Review of a minibinder against a META domain protein

An arginine projecting from a strand marked the binding site on the META domain protein of Pseudoroseomonas cervicalis. Around it lay more arginines, interspersed with methionines and small side chains. A 90-residue minibinder was modelled against this surface. All structures and binding effects described here came from computation rather than measurement.

Target sequence: MLGAGLLALLAGCASGSGDMASPLAGNWRLDSLGGVALRADGPRAASVEFGPQGRLMGSGGCNRLAGSYSQSGSSLTIGPVASTRMACPDPVATQNETAFLAALQAVASYRYEAGRLILLDARGQPLATLTGP

Starting binder: MEELIESEEEAIELSKEKLRELKENGASKEIYDAVKRLFLKDLKEMIREGYLEYGPPDLDVPTDDPVVLSIVEDMVSIFNRFRESRLRRQ

Predicted complex (target, then binder):
């Protein structure tokens, strides 16, 4: 009867080591930090882009960010991040930017749910939820 | 005494010289690439988006190497000497 076996072998197709189509690729806009949704009418939304060759770039809302990341499966580590340091025009924007930068430095893994990228800390707790293009 | 930098093109060329100094003075590839992107890609965009009015920018680079930090400070000075020139012409 059947063999079952099975065949879940499909897959790992994802790849070479480098991801030919990394699920992180692209520019992700920050929707929430620590489960708190950010206001739509605040300063420019924070964002992060995971580029080729482990390049990270983005914006904290007021300031631009540049750095590195590494990924293996669902594990994600953000390396050193340089940023501009200008005063935000608005204290809420400053608080949001500071929290976003802290969240990026705490990332240990990620997952996708319903078209969103969720960044997780080392205990698997949500740090940030982001929307793709 | 700091001389102002009157043109965007001059600011970009001086910034490229400082990027070469970073590379020659042992900045890691991660630091060099990040600084290069912040200065070469974003300089025009920050000026055009009106960041000049937010106050003088600085750069937070995640290293404690004093030679690298000194070169980064020189790059920030180039930007601010150009920014000041543009504010005076307003």
């Amino acid at each position: 009867m059947l063999g079952a076996g099975l065949l879940a072998l499909l897959a790992g197709c994802a790849s070479g080591s480098g991801d030919m189509a990394s699920p992180l690729a692209g520019n992700w806009r920050l929707d929430s930090l620590g489960g708190v949704a950010l206001r739509a009418d605040g300063p420019r939304a924070a964002s992060v882009e995971f580029g080729p060759q482990g390049r990270l770039m983005g914006s904290g809302g007021c300031n631009r960010l540049a750095g590195s990341y590494s990924q293996s499966g669902s594990s994600l580590t953000i390396g050193p991040v340089a940023s501009t340091r200008m005063a935000c025009p608005d204290p809420v924007a400053t608080q949001n930017e500071t929290a976003f930068l802290a969240a990026l430095q705490a990332v240990a893994s990620y997952r996708y749910e319903a078209g969103r990228l969720i960044l997780l800390d080392a205990r698997g707790q949500p740090l940030a939820t982001l929307t793709g293009p | 005494m700091e001389e102002l930098i009157e043109s965007e093109e001059e600011a970009i060329e001086l910034s490229k010289e400082k990027l070469r100094e970073l590379k020659e003075n042992g900045a890691s590839k991660e630091i060099y690439d990040a600084v290069k992107r912040l200065f070469l890609k974003d300089l025009k965009e920050m000026i055009r988006e009106g960041y000049l009015e937010y106050g003088p920018p600085d750069l937070d680079v995640p290293t404690d190497d004093p030679v690298v930090l000194s070169i980064v400070e020189d790059m920030v000075s180039i930007f601010n000497r150009f920014r000041e020139s543009r504010l005076r012409r307003q």

That arginine, target R64, formed salt bridges with binder D42, E45 and E49. The binder's second helix lay across the target's strands, and a short binder strand paired with the backbone of target S83 and R85. Each design made replacements in the template, meaning the best binder up to that point, initially the starting sequence.

The D58E and P62N variant was predicted to bind far less tightly than the template. Binder D58 had made a backbone hydrogen bond with target R85, and binder P62 had rested against target P80, V81 and A82. The variant could not be placed reliably, so it is only an inference that asparagine suited this nonpolar patch poorly.

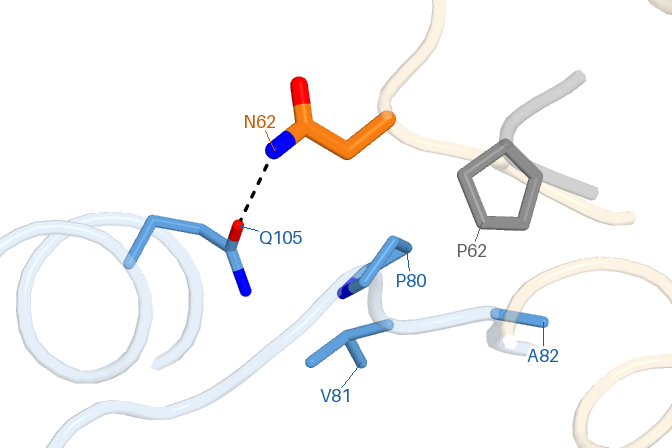
Binder P62N near target P80, V81 and A82, with the old side chain gray, the new one orange and target residues blue. In every panel, a dashed line is a polar contact in that particular model; the description keeps to bonds found in a majority of the models.

Binding was computed for K41E with D60E, which hurt it. Binder K41 had lacked a lasting contact, while binder D60 had bonded to the backbone of target S83 and formed a salt bridge with target R85. Added negative charge was not enough on this basic surface, and without a dependable pose neither replacement could be blamed.

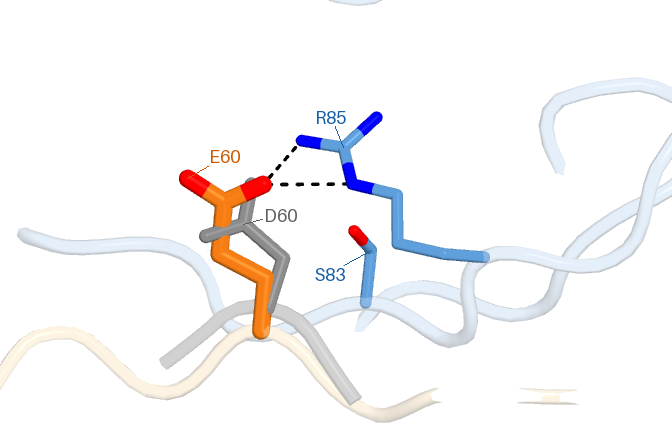
Binder D60E beside target S83 and R85.

For I31A with L59V, predicted binding was much lower. Binder I31 had made no consistent contact, but binder L59 had leaned on target T84. The shorter valine may have fallen short of that threonine, although the variant's placement was uncertain.

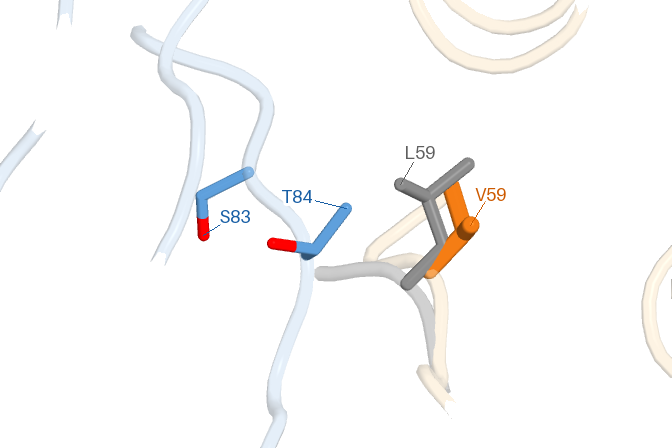
Binder L59V beside target S83 and T84.

Against the template, A34K with R37F was predicted to leave a far poorer binder. Both original residues had touched target A66, and binder R37 had also lain against target M57, near the like charge of target R55. No clear pose emerged. Lysine may have crowded the alanine's space, outweighing any relief from removing the arginine.

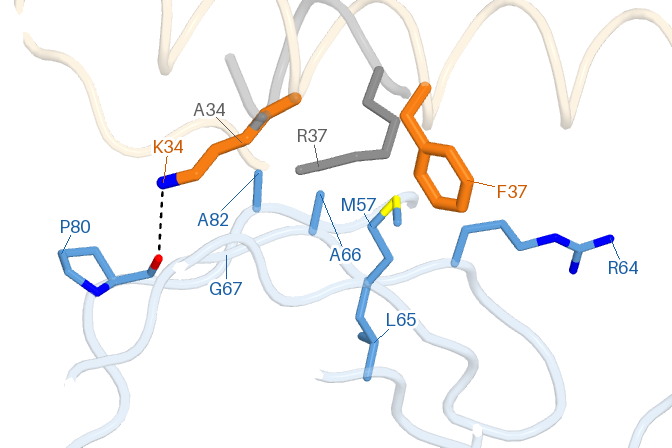
Binder A34K and R37F near target M57, R64 and A66.

The E30K and Y51F mutant was expected to bind less avidly than the template. Binder E30 had only grazed target S68, whereas binder Y51 had hydrogen-bonded to target R44 and the C62 backbone while resting on target M86. Phenylalanine lacks the hydroxyl for such bonds, a plausible cost that the unsettled pose could not confirm.

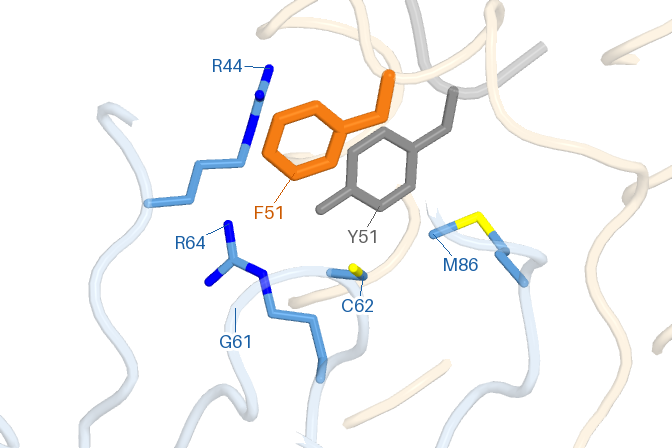
Binder Y51F among target R44, C62 and M86.

I judged Y51E with D58E about neutral for predicted binding, and the template stayed. Binder E51 traded the tyrosine's contacts for a salt bridge with target R64, while binder E58 kept its backbone bond to target R85 and added a salt bridge. Binder E49 lost its bridge to target R64, and binder Y54 left target P89, so gains and losses may have cancelled.

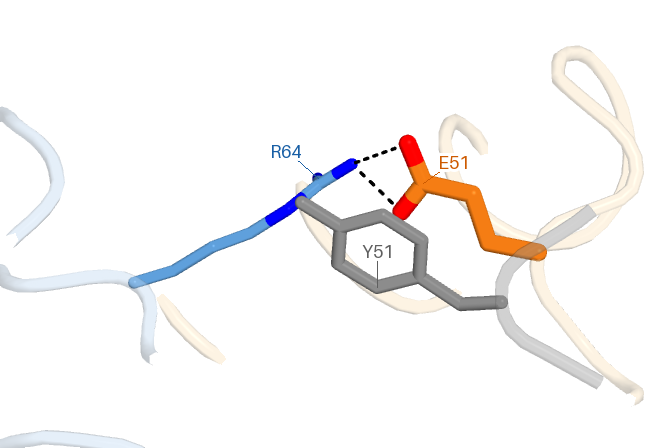
Binder Y51E beside target R64, with the old binder laid onto the new pose.

The D58E and L59K variant was predicted to bind much less tightly than the template, with no trustworthy pose. Since D58E had just been part of a neutral pair, suspicion fell on L59K, which put a charge where leucine had met target T84.

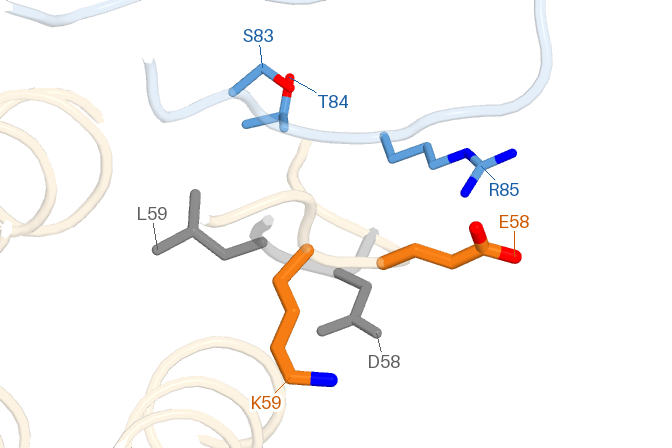
Binder D58E and L59K along target S83, T84 and R85.

Binding was modelled for L38F with P62Q, which hurt it severely. Binder L38 had nestled among target R64, L65, A66, A82 and S83, and binder P62 had covered the adjoining patch. An aromatic ring may have been too bulky, or glutamine too polar, but the complex was too uncertain to tell.

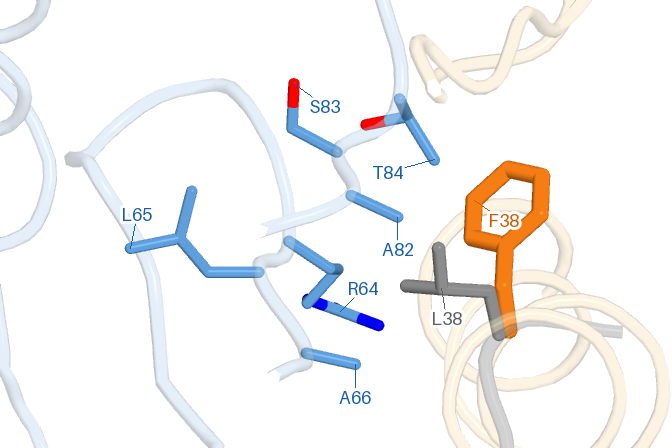
Binder L38F near target L65, A66 and A82, with the variant laid onto the earlier design's pose.

For L38M with Y54V, computed binding was far lower. Flexible methionine replaced the nestled leucine, and valine removed the ring that had touched target P89. With no reliable placement, this only hinted that position 38 needed a particular shape as well as nonpolar character.

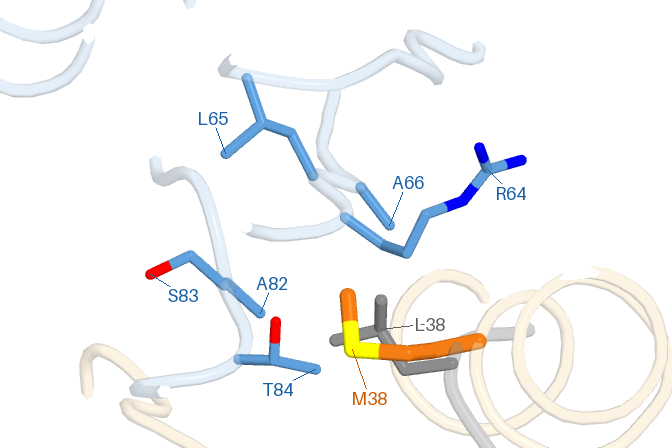
Binder L38M among target R64, L65, A66, A82 and S83.

Against the template, D58Q with P62Y was predicted to give a much poorer binder, again without a settled pose. Glutamine could in principle keep the backbone bond to target R85, so the likelier cost was losing the compact, rigid proline against target P80, V81 and A82.

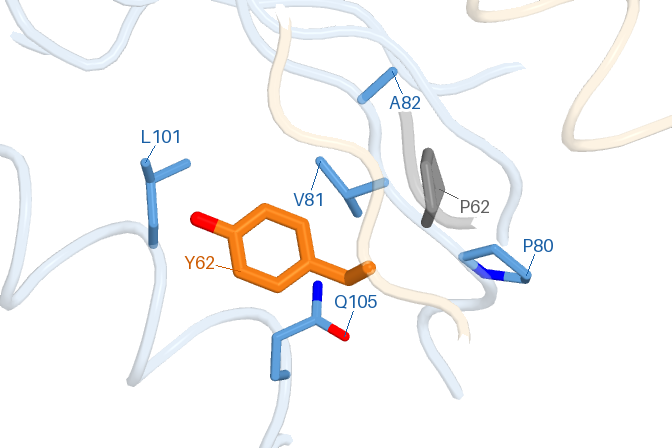
Binder P62Y near target P80, V81 and A82.

The K41E and D42I mutant was expected to bind far more avidly, and it became the template. Binder E41 now lay against target R64 and formed a salt bridge with it, while binder I42 gave up the aspartate's bridge and only brushed target R64 and T84. Binder M46 left target M86, binder E49 lost its bridge, and binder Y51 lost its hydrogen bond to target R44. Moving the acid along the helix and removing a lysine may have suited target R64 better, though neither replacement was tested alone.

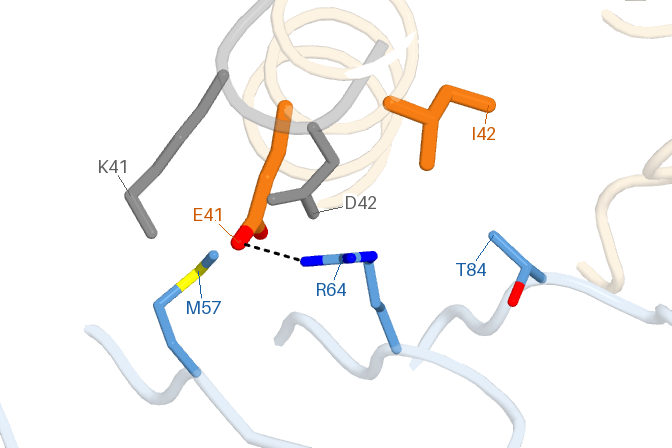
Binder K41E and D42I near target M57, R64 and T84.

I judged Y54E with D58K a loss for predicted binding. In the new template, binder Y54 had hydrogen-bonded to target R44 and lain against target C62, M86 and P89, whereas glutamate merely skimmed M86. Binder K58 kept the backbone bond to target R85 but lost the salt bridge that aspartate made in this template, and binder P57 came off target M86. Both the missing ring and the reversed charge plausibly contributed.

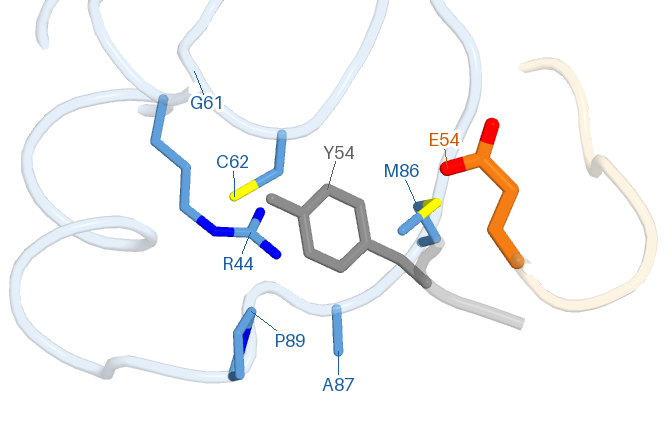
Binder Y54E near target R44, C62, M86 and P89.

The E41N and Y54F variant was predicted to bind far less tightly than the template. It removed the charge that had paired with target R64 and the tyrosine hydroxyl available to target R44. Asparagine may also have been too short to lie along target R64, but no credible pose was available to check.

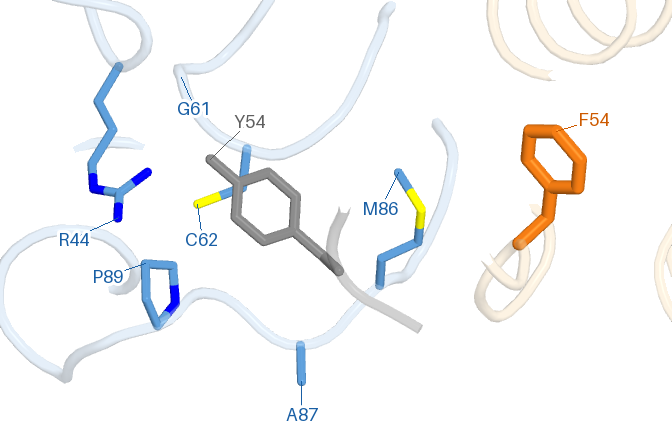
Binder Y54F near target R44, C62 and M86, with the variant laid onto the earlier design's pose.

Binding was computed for E53Y with L59N, which hurt it greatly. Binder E53 had formed a salt bridge with target R44, and binder L59 had supplied nonpolar contact with target T84. Neither new side chain offered the same chemistry, although where they ended up remained unclear.

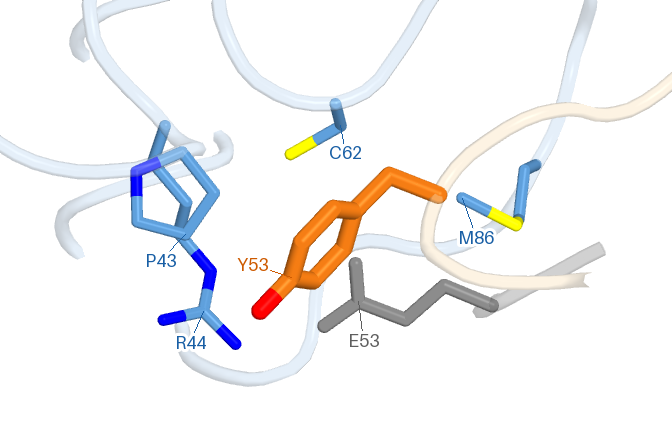
Binder E53Y near target P43, R44, C62 and M86.

For I31L with E45F, predicted binding was much lower. In this template binder I31 had touched target P80 and binder E45 had bridged to target R64, but neither new residue held a contact. Binder Y54 also left target C62 and P89, and binder P57 left target M86, suggesting that the disturbance spread from helix to loop.

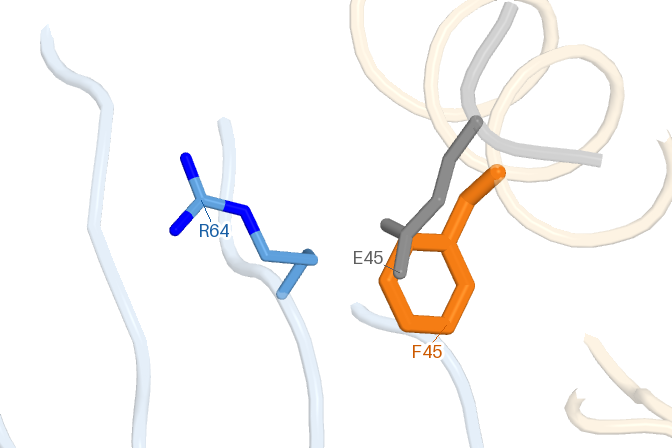
Binder E45F beside target R64.

Against the template, L38N with P57M was predicted to leave a far poorer binder. Binder N38 hydrogen-bonded to the backbone of target A66 and A82 but no longer packed against target R64, S83 or T84. Binder M57 kept the proline's contact with target M86 and added T84. Binder E41 lost its bridge to target R64, and binder R37 its bond to the backbone of target L56. The new hydrogen bonds apparently did not repay these losses.

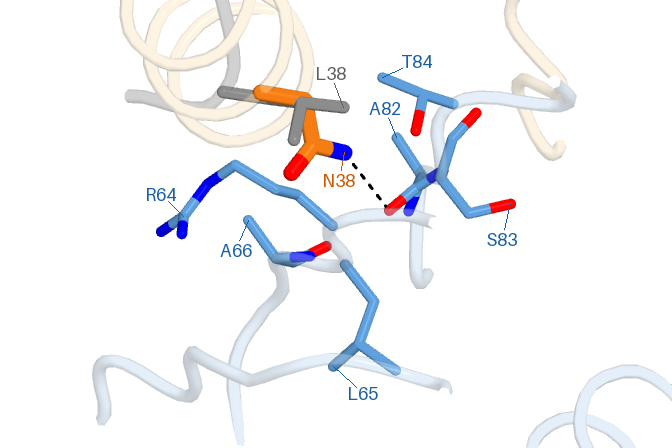
Binder L38N among target R64, L65, A66 and A82.

The L59V and D60E mutant was expected to bind less avidly than the template. Binder E60 kept the backbone bond to target S83 and gained a salt bridge with target R85, but valine scarcely reached target T84. Binder A34 also left target A66, and binder R37 lost its bond to target L56. Looser packing probably outweighed the added bridge.

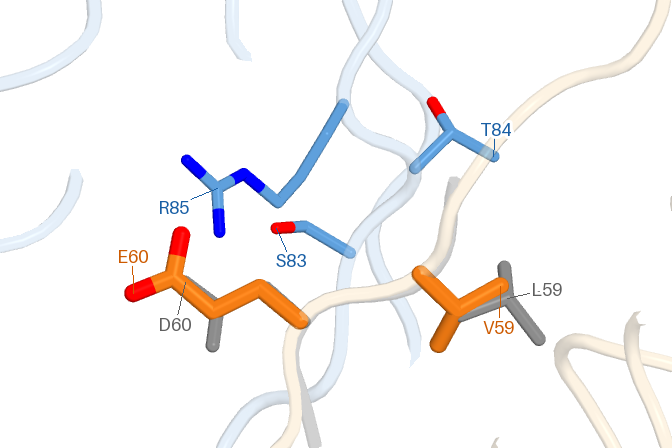
Binder L59V and D60E along target S83, T84 and R85.

I judged R37D with E41Q a win for predicted binding, and it became the template. Binder R37 had touched target M57 and bonded to the backbone of target L56 and G67, but had held a positive charge beside target R55. Aspartate formed a salt bridge with that arginine instead, as did binder D33, although binder K29 now sat near it and binder A34 left target A66. Binder Q41 gave up the bridge to target R64 yet still lay against it, and also reached target M57. Turning repulsion into attraction seemed the likeliest benefit, but the replacements were not separated.

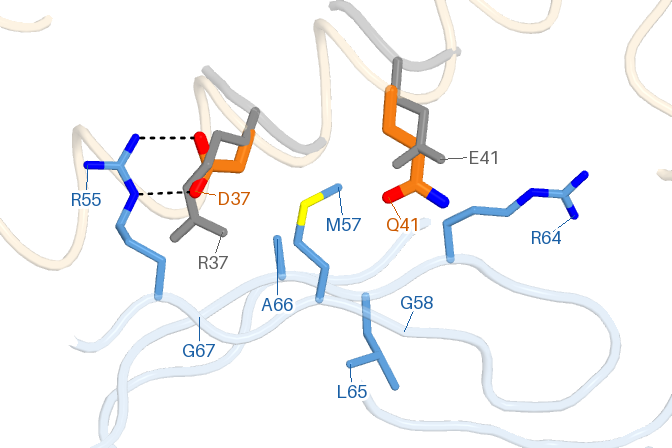
Binder R37D and E41Q near target R55, M57 and R64.

The I31A and L59V variant, made on this template, was predicted to bind far less tightly. Alanine lost the isoleucine's contact with target P80, and valine only grazed target S83, T84 and R85. Binder E30, L38 and L52 lost contact with target P80, T84 and M86 respectively, although binder E45 gained packing against target R64. Shortening both side chains appeared to loosen the interface broadly.

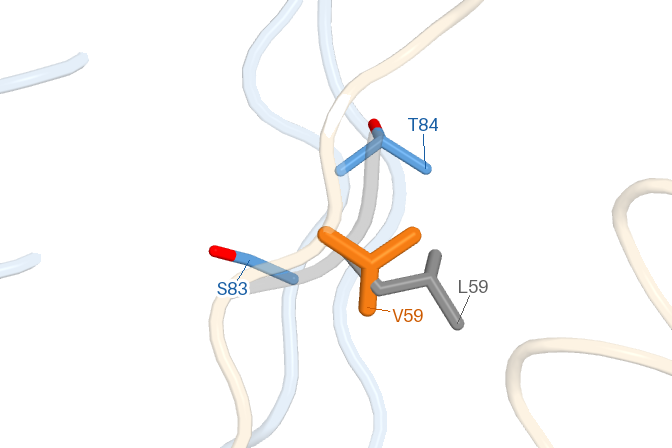
Binder L59V next to target S83 and T84.

The best design overall carried R37D, K41Q and D42I relative to the start. It was predicted to bind far better than the starting binder, and its interface was modelled with confidence.

Final binder: MEELIESEEEAIELSKEKLRELKENGASKEIYDAVKDLFLQILKEMIREGYLEYGPPDLDVPTDDPVVLSIVEDMVSIFNRFRESRLRRQ

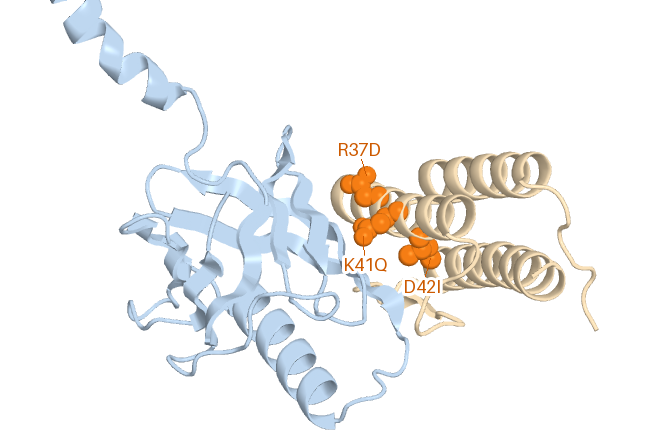
The final complex, with the target pale blue, the binder pale orange and the side chains that differ from the start as orange spheres.

The predictions favored a binder with close nonpolar packing and acids placed to meet particular arginines. On the binder's helix, that meant D33 and D37 facing target R55, E45 facing target R64, I31 on target P80, and L38 among target L65, A82 and their neighbours. Binder position 41 did well with glutamate or glutamine lying along target R64, accompanied by isoleucine at 42. Beyond the helix, the favored binder set Y54 against target R44, M86 and P89, paired the backbones of D58 and D60 with target R85 and S83, and kept L59 on target T84 and P62 on target P80 to A82.

Every design that replaced binder L38, L59 or P62 was predicted to bind worse, as was every one that replaced I31 or Y54, although replacements always came in pairs and individual blame remains an inference. The predictions argued against shortening these side chains, altering their shape or giving up their packing for an extra polar contact, and against leaving a positive charge at binder position 37.